# Mutating a nanobody against a SpoVG family protein

The target is a SpoVG family protein from Ignavibacteriota.

Target sequence: MTIERMFPINNENSKVKAFFDIKTQEGIIIKGFKIIEGANGLFASVPSTKAKDDKYYDDVVFPTKEMKDKLNEMALEAYNKNHSEK

Starting nanobody, numbered sequentially along the chain: QVQLQESGGGLVQAGGSLRLSCAASGHTSSISAMGWFRQAPGKEREFVGAIILDRGVTSYADSVKDRFTISRDNAKNTVYLEMNNLKPEDTAVYYCAAIAESGGVLNLRTDMDYWGQGTQVTVSS

In silico complex, binder last:
Amino acid sequence: MTIERMFPINNENSKVKAFFDIKTQEGIIIKGFKIIEGANGLFASVPSTKAKDDKYYDDVVFPTKEMKDKLNEMALEAYNKNHSEK
Amino acid sequence: QVQLQESGGGLVQAGGSLRLSCAASGHTSSISAMGWFRQAPGKEREFVGAIILDRGVTSYADSVKDRFTISRDNAKNTVYLEMNNLKPEDTAVYYCAAIAESGGVLNLRTDMDYWGQGTQVTVSS
């Protein structure tokens, strides 16, 4: 699993820090991931859809903590490698 | 090969509004993002804002965030910059730009591959 593309968002006032897409080992491209600034630092957010109740529901599920941690590590490595602090 | 053509520039009084257009032609299927930059006399070119075309996600410079809006019409390969509440400090040549690469880390501020010729916006006080 690799980063297919990433668009860092250079806006200090935005909690969304990047948009990115992944490519699976099988070659499937999954679009619409985000890097978000949370209370405990940056994390990867999966593609999601806003329902009529204004809640977001995941369209891609990483079912284990280990899989989520690997996604986070990969996304943050790519983000930090190409993004410098202002 | 991608070509970008800006239009809609002109003279406007402070507090006024103006809409710029940027039409892309050529190998437009390769374009992943488009943006707007500006350069005032004696100043470096600065980022105004950009849009990621397939997701419609926008990002803006803080100086224009509440006054400028970027939108797209993917069927026409065109992006727009709607500028409201214009100030004399917004006077500049406005450039459209595009990223024609879809892989890797693509910085909306620094990685534009194609540029238009620019359109002058002048805001009188």

Nothing here was measured at the bench: all structures and all effects on binding are a model's predictions.

1. What happens with S32R, in the nanobody's CDR1? Predicted binding is reduced, and the parent stays. The original serine only grazes the target's R5 and F7, and with arginine there the model cannot place the nanobody reliably. A long, positive side chain may be hard to fit beside a target arginine.

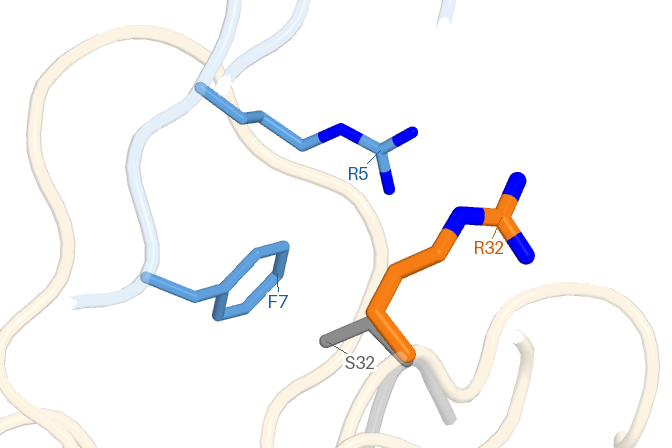
S32R near the target's R5 and F7, with the old side chain in gray, the new one in orange and target residues in blue. The close-ups each come from a single predicted structure, whose polar contacts are dashed; the text follows the consensus of the predictions, so the two can differ.

2. How does T58S+S59T+G103K fare? Predicted binding is greatly improved, and this mutant becomes the parent. In CDR2, position 58 makes no lasting contact either way, while T59, a methyl group larger than serine, now rests against the target's I9. In CDR3, G103 only skimmed the target's E4 and R5, whereas K103 lies against E4, a suitable neighbor for a positive side chain. The nanobody's D62 also gains a hydrogen bond to the target's N11 and contact with N13, and its R109 bonds to the backbone of I9, though its V105 loses contact with M6. No single mutation can be given the credit.

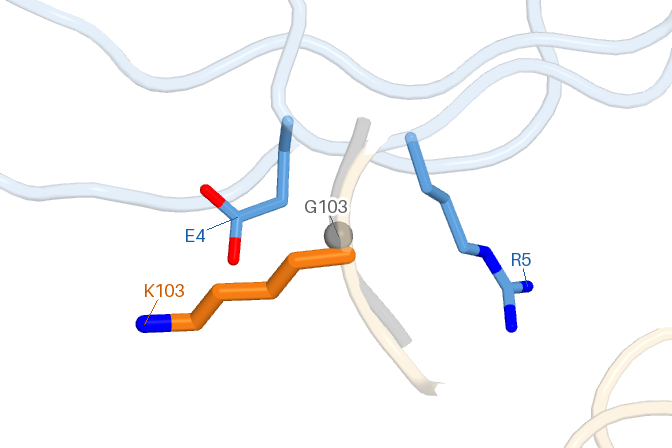
G103K beside the target's E4 and R5.

3. What about S102R+G104S+V105E, all in CDR3? The model finds this mutant far less likely to bind and settles on no convincing complex. In the parent, S102 brushes the target's R5, G104 forms backbone hydrogen bonds with E4 and M6, and V105 sits against P8 and N82. A side chain at 104 could disturb that backbone pairing, and glutamate is a poor substitute for valine against a proline ring, but the effects cannot be separated.

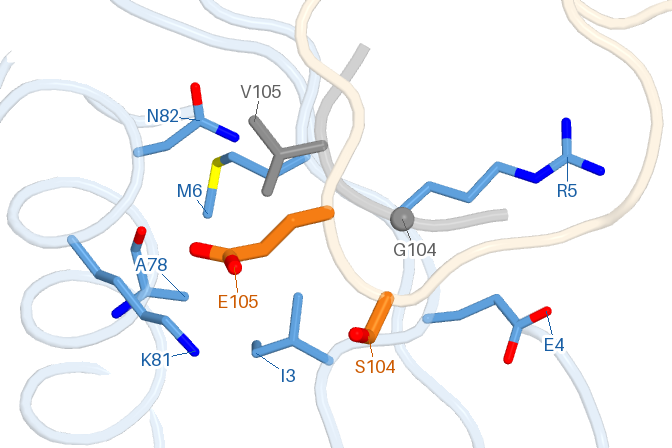
V105E and G104S, with target residues including E4, M6 and N82.

4. What does D54V do in CDR2? It is predicted to be very harmful. The parent's aspartate forms salt bridges with the target's R5 and K31, and without it the model finds no dependable binding arrangement. Valine cannot pair with either positive charge, which probably explains the loss.

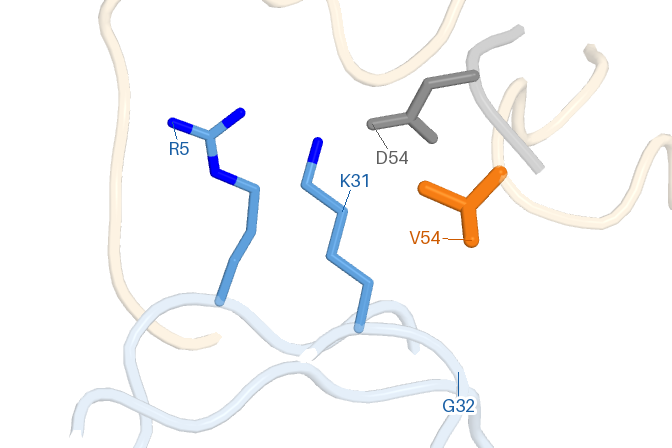
D54V near the target's R5, K31 and G32.

5. And D54E, at the same position? Predicted binding is essentially unchanged, so the parent keeps its aspartate. Glutamate preserves the salt bridges to the target's R5 and K31. Nearby contacts shuffle: the nanobody's S32, R55 and S58 engage the target's F7, F19 and N11 respectively, while its I52 loses F19, T59 loses I9 and D62 loses its bond to N11. Together with the valine result, this suggests that negative charge matters more here than exact length.

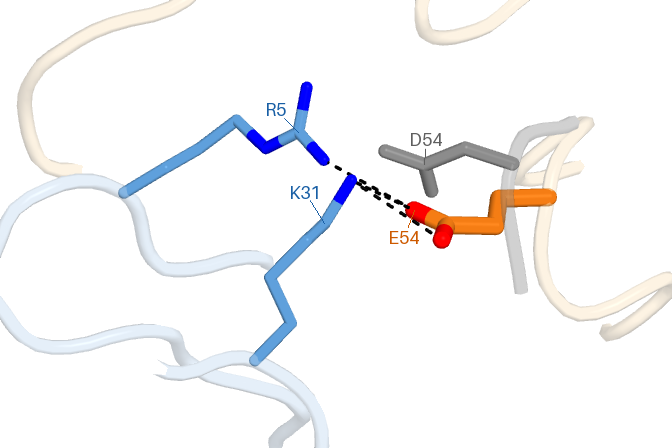
D54E with the target's R5 and K31.

6. How does the model respond to I52F in CDR2? Predicted binding is sharply reduced, and no trustworthy complex emerges. The parent's isoleucine nestles against the target's F7 and F19. Another aromatic ring might seem a natural partner for these two, but phenylalanine is larger and flatter than isoleucine and probably does not fit the space.

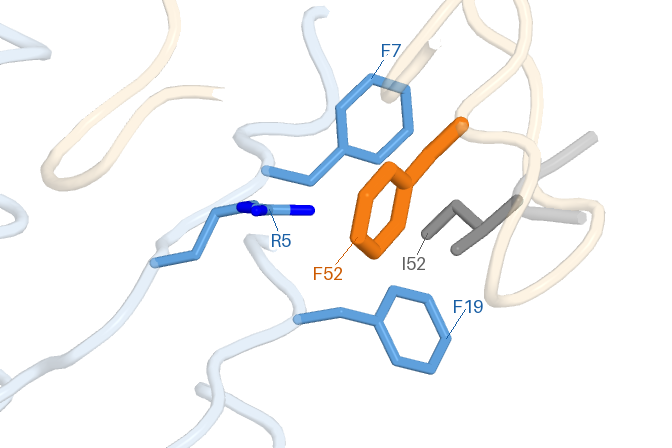
I52F near the target's R5, F7 and F19.

7. What comes of S32E+I52R+L106N, with a mutation in each CDR? The combination is predicted to be very harmful, leaving the nanobody's position uncertain. All three parent residues are near the target's F7: S32 touches it lightly, I52 lies against it and F19, and L106 covers it while bonding to the backbone of M6. Surrounding that hydrophobic ring with charged and polar groups is a plausible cause, though no one mutation can be blamed.

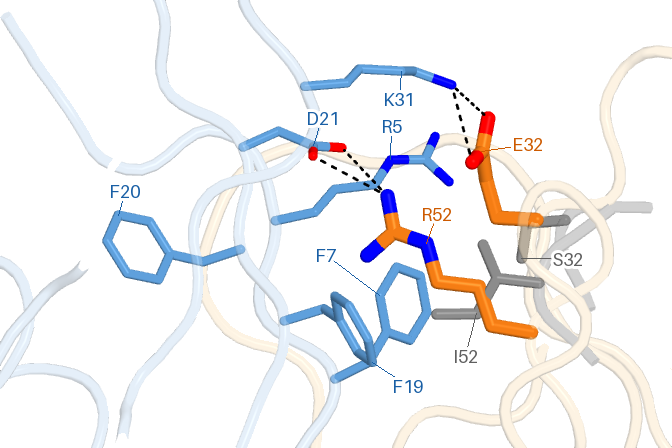
I52R and S32E, with target residues including R5, F7 and F19.

8. Does S32I+K103G+V105I change the picture? By the model, this mutant is much less likely to bind, and it has no well-defined placement. It removes the lysine that lay against the target's E4 and adds bulk both at 32, near R5 and F7, and at 105, against P8 and N82. The starting design formed a complex with G103, so crowding by an isoleucine may be involved.

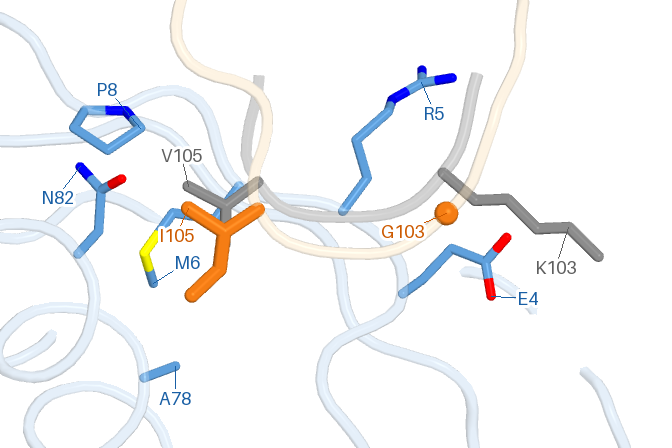
V105I and K103G, with target residues including E4, P8 and N82.

9. Where does R55L+T59S+L106K lead? Predicted binding is reduced. Position 55 stays at the fringe of the target's R5, K31 and G32, and the return to serine at 59 loosens the contact with I9. K106 keeps both the backbone bond to the target's M6 and the contact with F7, and the nanobody's V105 regains M6. The lost methyl group at 59, or a charge beside the F7 ring, could account for the decline.

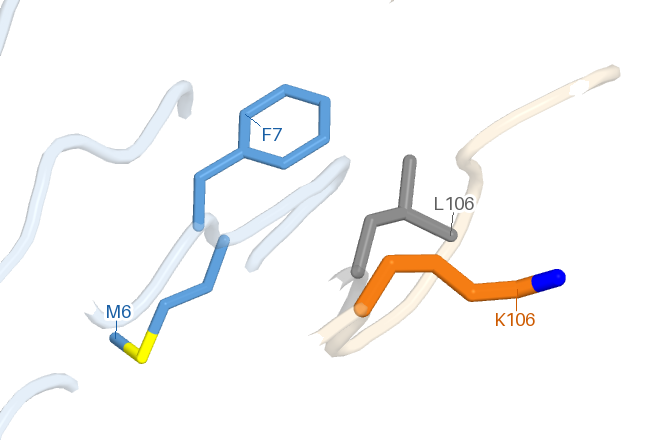
L106K beside the target's M6 and F7.

10. What is the effect of I52F+G104R+L106I? Predicted binding is greatly reduced, with no credible complex to inspect. The mutations touch the nanobody's contacts with the target's F7 and F19, as well as the CDR3 backbone pairing with E4 and M6. I52F had a similar effect alone, so this mutant says little about the other two.

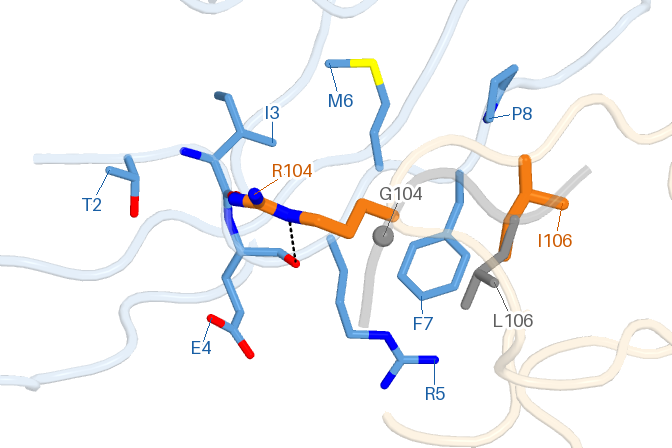
L106I and G104R, with target residues including E4, M6 and F7.

11. What happens when CDR3 takes E101K? The mutation is predicted to be helpful, and this mutant becomes the parent. Neither glutamate nor lysine makes a lasting contact with the target, so the contacts do not explain the gain. Reversing the charge might alter the loop's preferred shape or its longer-range electrostatics.

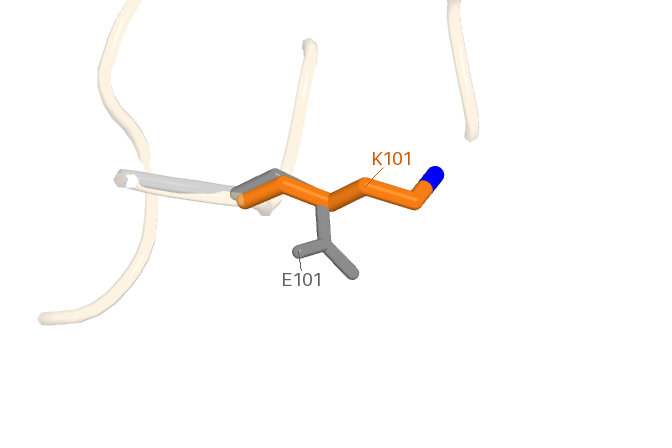
E101K, with no target residue close enough to be drawn.

12. How does R55L do on its own? It is predicted to be harmless but no real help, and it is not kept. In the current parent, R55 lies against the target's K31. Leucine contacts F19 instead, a reasonable partner for a hydrophobic side chain, while the nanobody's A33 loses touch with F7. Position 55 appears to accept either chemistry.

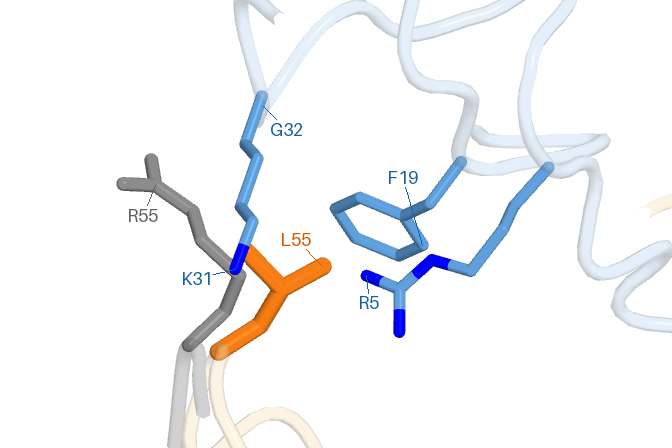
R55L among the target's R5, F19, K31 and G32.

13. What about I52V+I99M+D111E? These chemically conservative swaps are together predicted to be very harmful. The shorter V52 still meets the target's F7 but no longer reaches F19. In CDR3, position 99 only skims F7 before and after, and position 111 has no regular target contact. Elsewhere, the nanobody's V105 gains the target's M6 and its A33 loses F7. Poorer filling at 52 may contribute, but the CDR3 mutations could matter too.

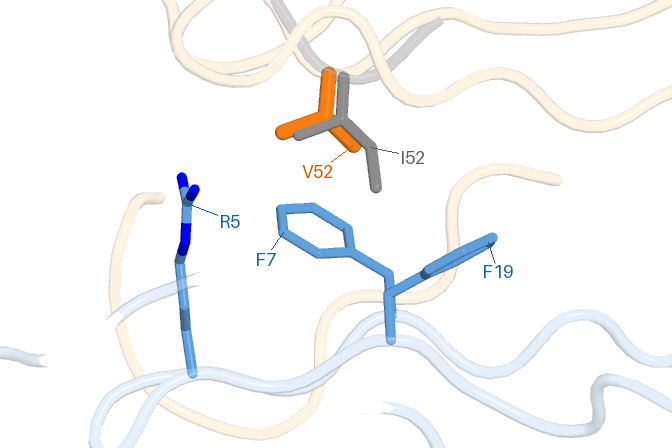
I52V near the target's R5, F7 and F19.

14. What does D111I do in CDR3? The model rates this mutant far less likely to bind. Neither side chain holds a contact with the target. The nanobody's A33 loses F7, but that also happened with the harmless R55L, so the contacts offer little explanation. The aspartate may help shape CDR3, which would also fit the poor showing of the mutant carrying D111E.

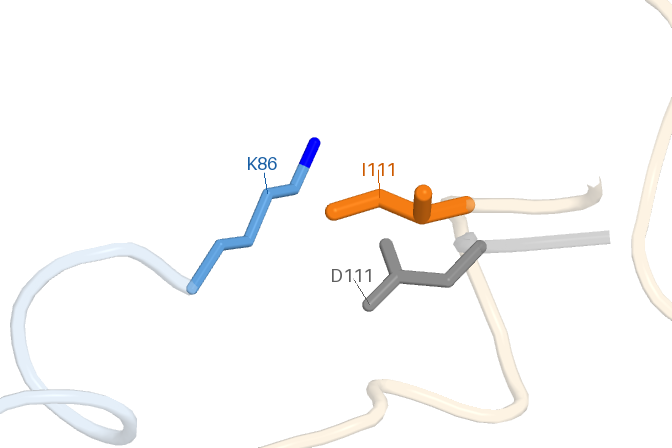
D111I with the target's K86.

15. How does I52M compare with the parent? Predicted binding is reduced, even though methionine still contacts the target's F7 and F19. The nanobody's R55 gains contact with G32 and its V105 with M6, but its D54 now sits near the target's D21, a like charge. That repulsion may play a part, and the flexible methionine may fit the two rings less snugly than the branched isoleucine.

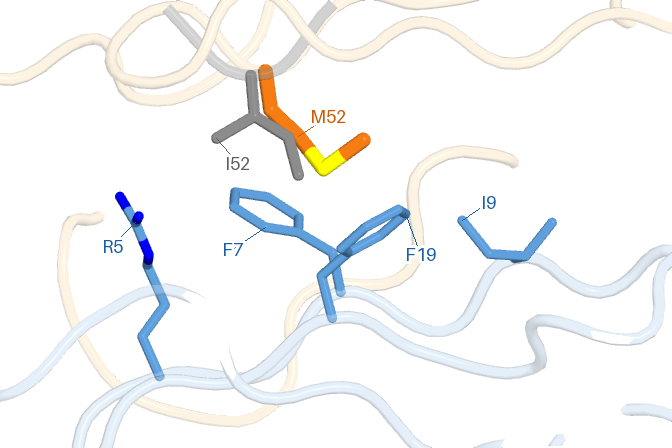
I52M with the target's R5, F7, I9 and F19.

16. What results from R55L+L106I+R109Y? Predicted binding is improved, and all three mutations are kept. L55 contacts the target's F19 as well as K31. I106 retains the backbone bond to M6 and the contact with F7, and adds R5. Y109, like the arginine before it, lies against the target's N10 and bonds to its backbone, while the nanobody's A33 loses F7. R55L was neutral alone, which points to the CDR3 mutations or the combination without singling out either.

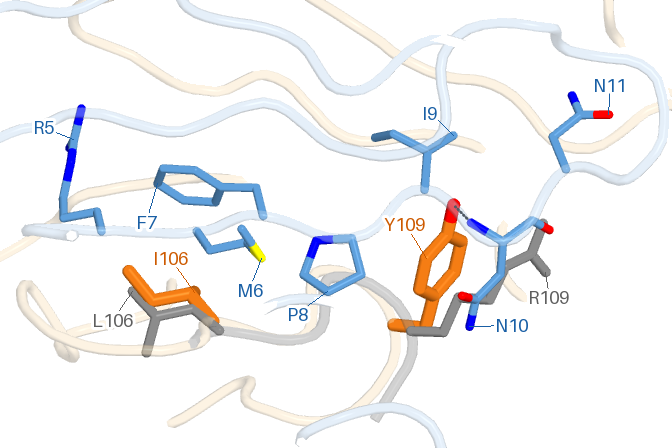
L106I and R109Y, with target residues including R5, M6, F7 and N10.

That mutant is the best design overall, carrying R55L+T58S+S59T+E101K+G103K+L106I+R109Y. The model is confident of its interface and finds it far more likely to bind than the starting nanobody.

Final sequence: QVQLQESGGGLVQAGGSLRLSCAASGHTSSISAMGWFRQAPGKEREFVGAIILDLGVSTYADSVKDRFTISRDNAKNTVYLEMNNLKPEDTAVYYCAAIAKSKGVINLYTDMDYWGQGTQVTVSS

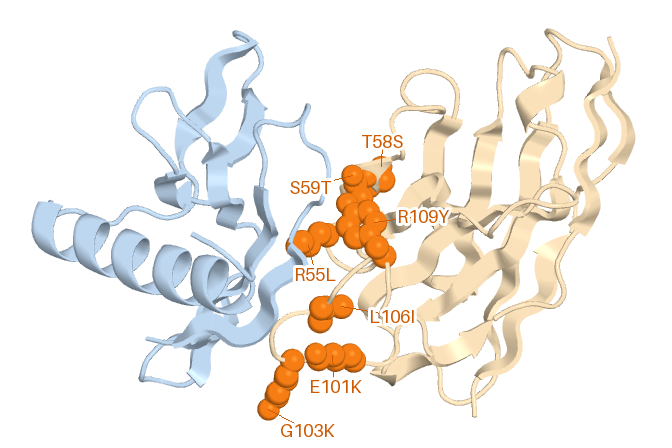
The final complex, with the target in pale blue, the nanobody in pale orange and side chains that differ from the start as orange spheres.

So what does this target want from a binder? The predictions favor well-fitted aliphatic side chains over its strand residues F7 and F19. The nanobody's I52 contacts both, I106 and L108 cover F7, and L55 and V57 cover F19. Isoleucine is the best residue tried at 52. Next to this patch, the target's R5 and K31 call for a negative charge at nanobody position 54, either aspartate or glutamate.

The model also favors CDR3 pairing its backbone with the target's E4 and M6 through G104 and I106, with V105 against the target's P8 and N82. Around that core, the best design sets T59 against the target's I9, K103 against E4 and Y109 against N10, although each arrived in a group of mutations. Off the interface, lysine is preferred to glutamate at nanobody position 101, and aspartate is worth keeping at 111.

On the nanobody, the predictions argue against phenylalanine or methionine at 52, losing the charge at 54, arginine at 32 and isoleucine at 111. Every mutant that changed S32, G104 or V105 also fared worse in the model, though G104 and V105 were never changed alone.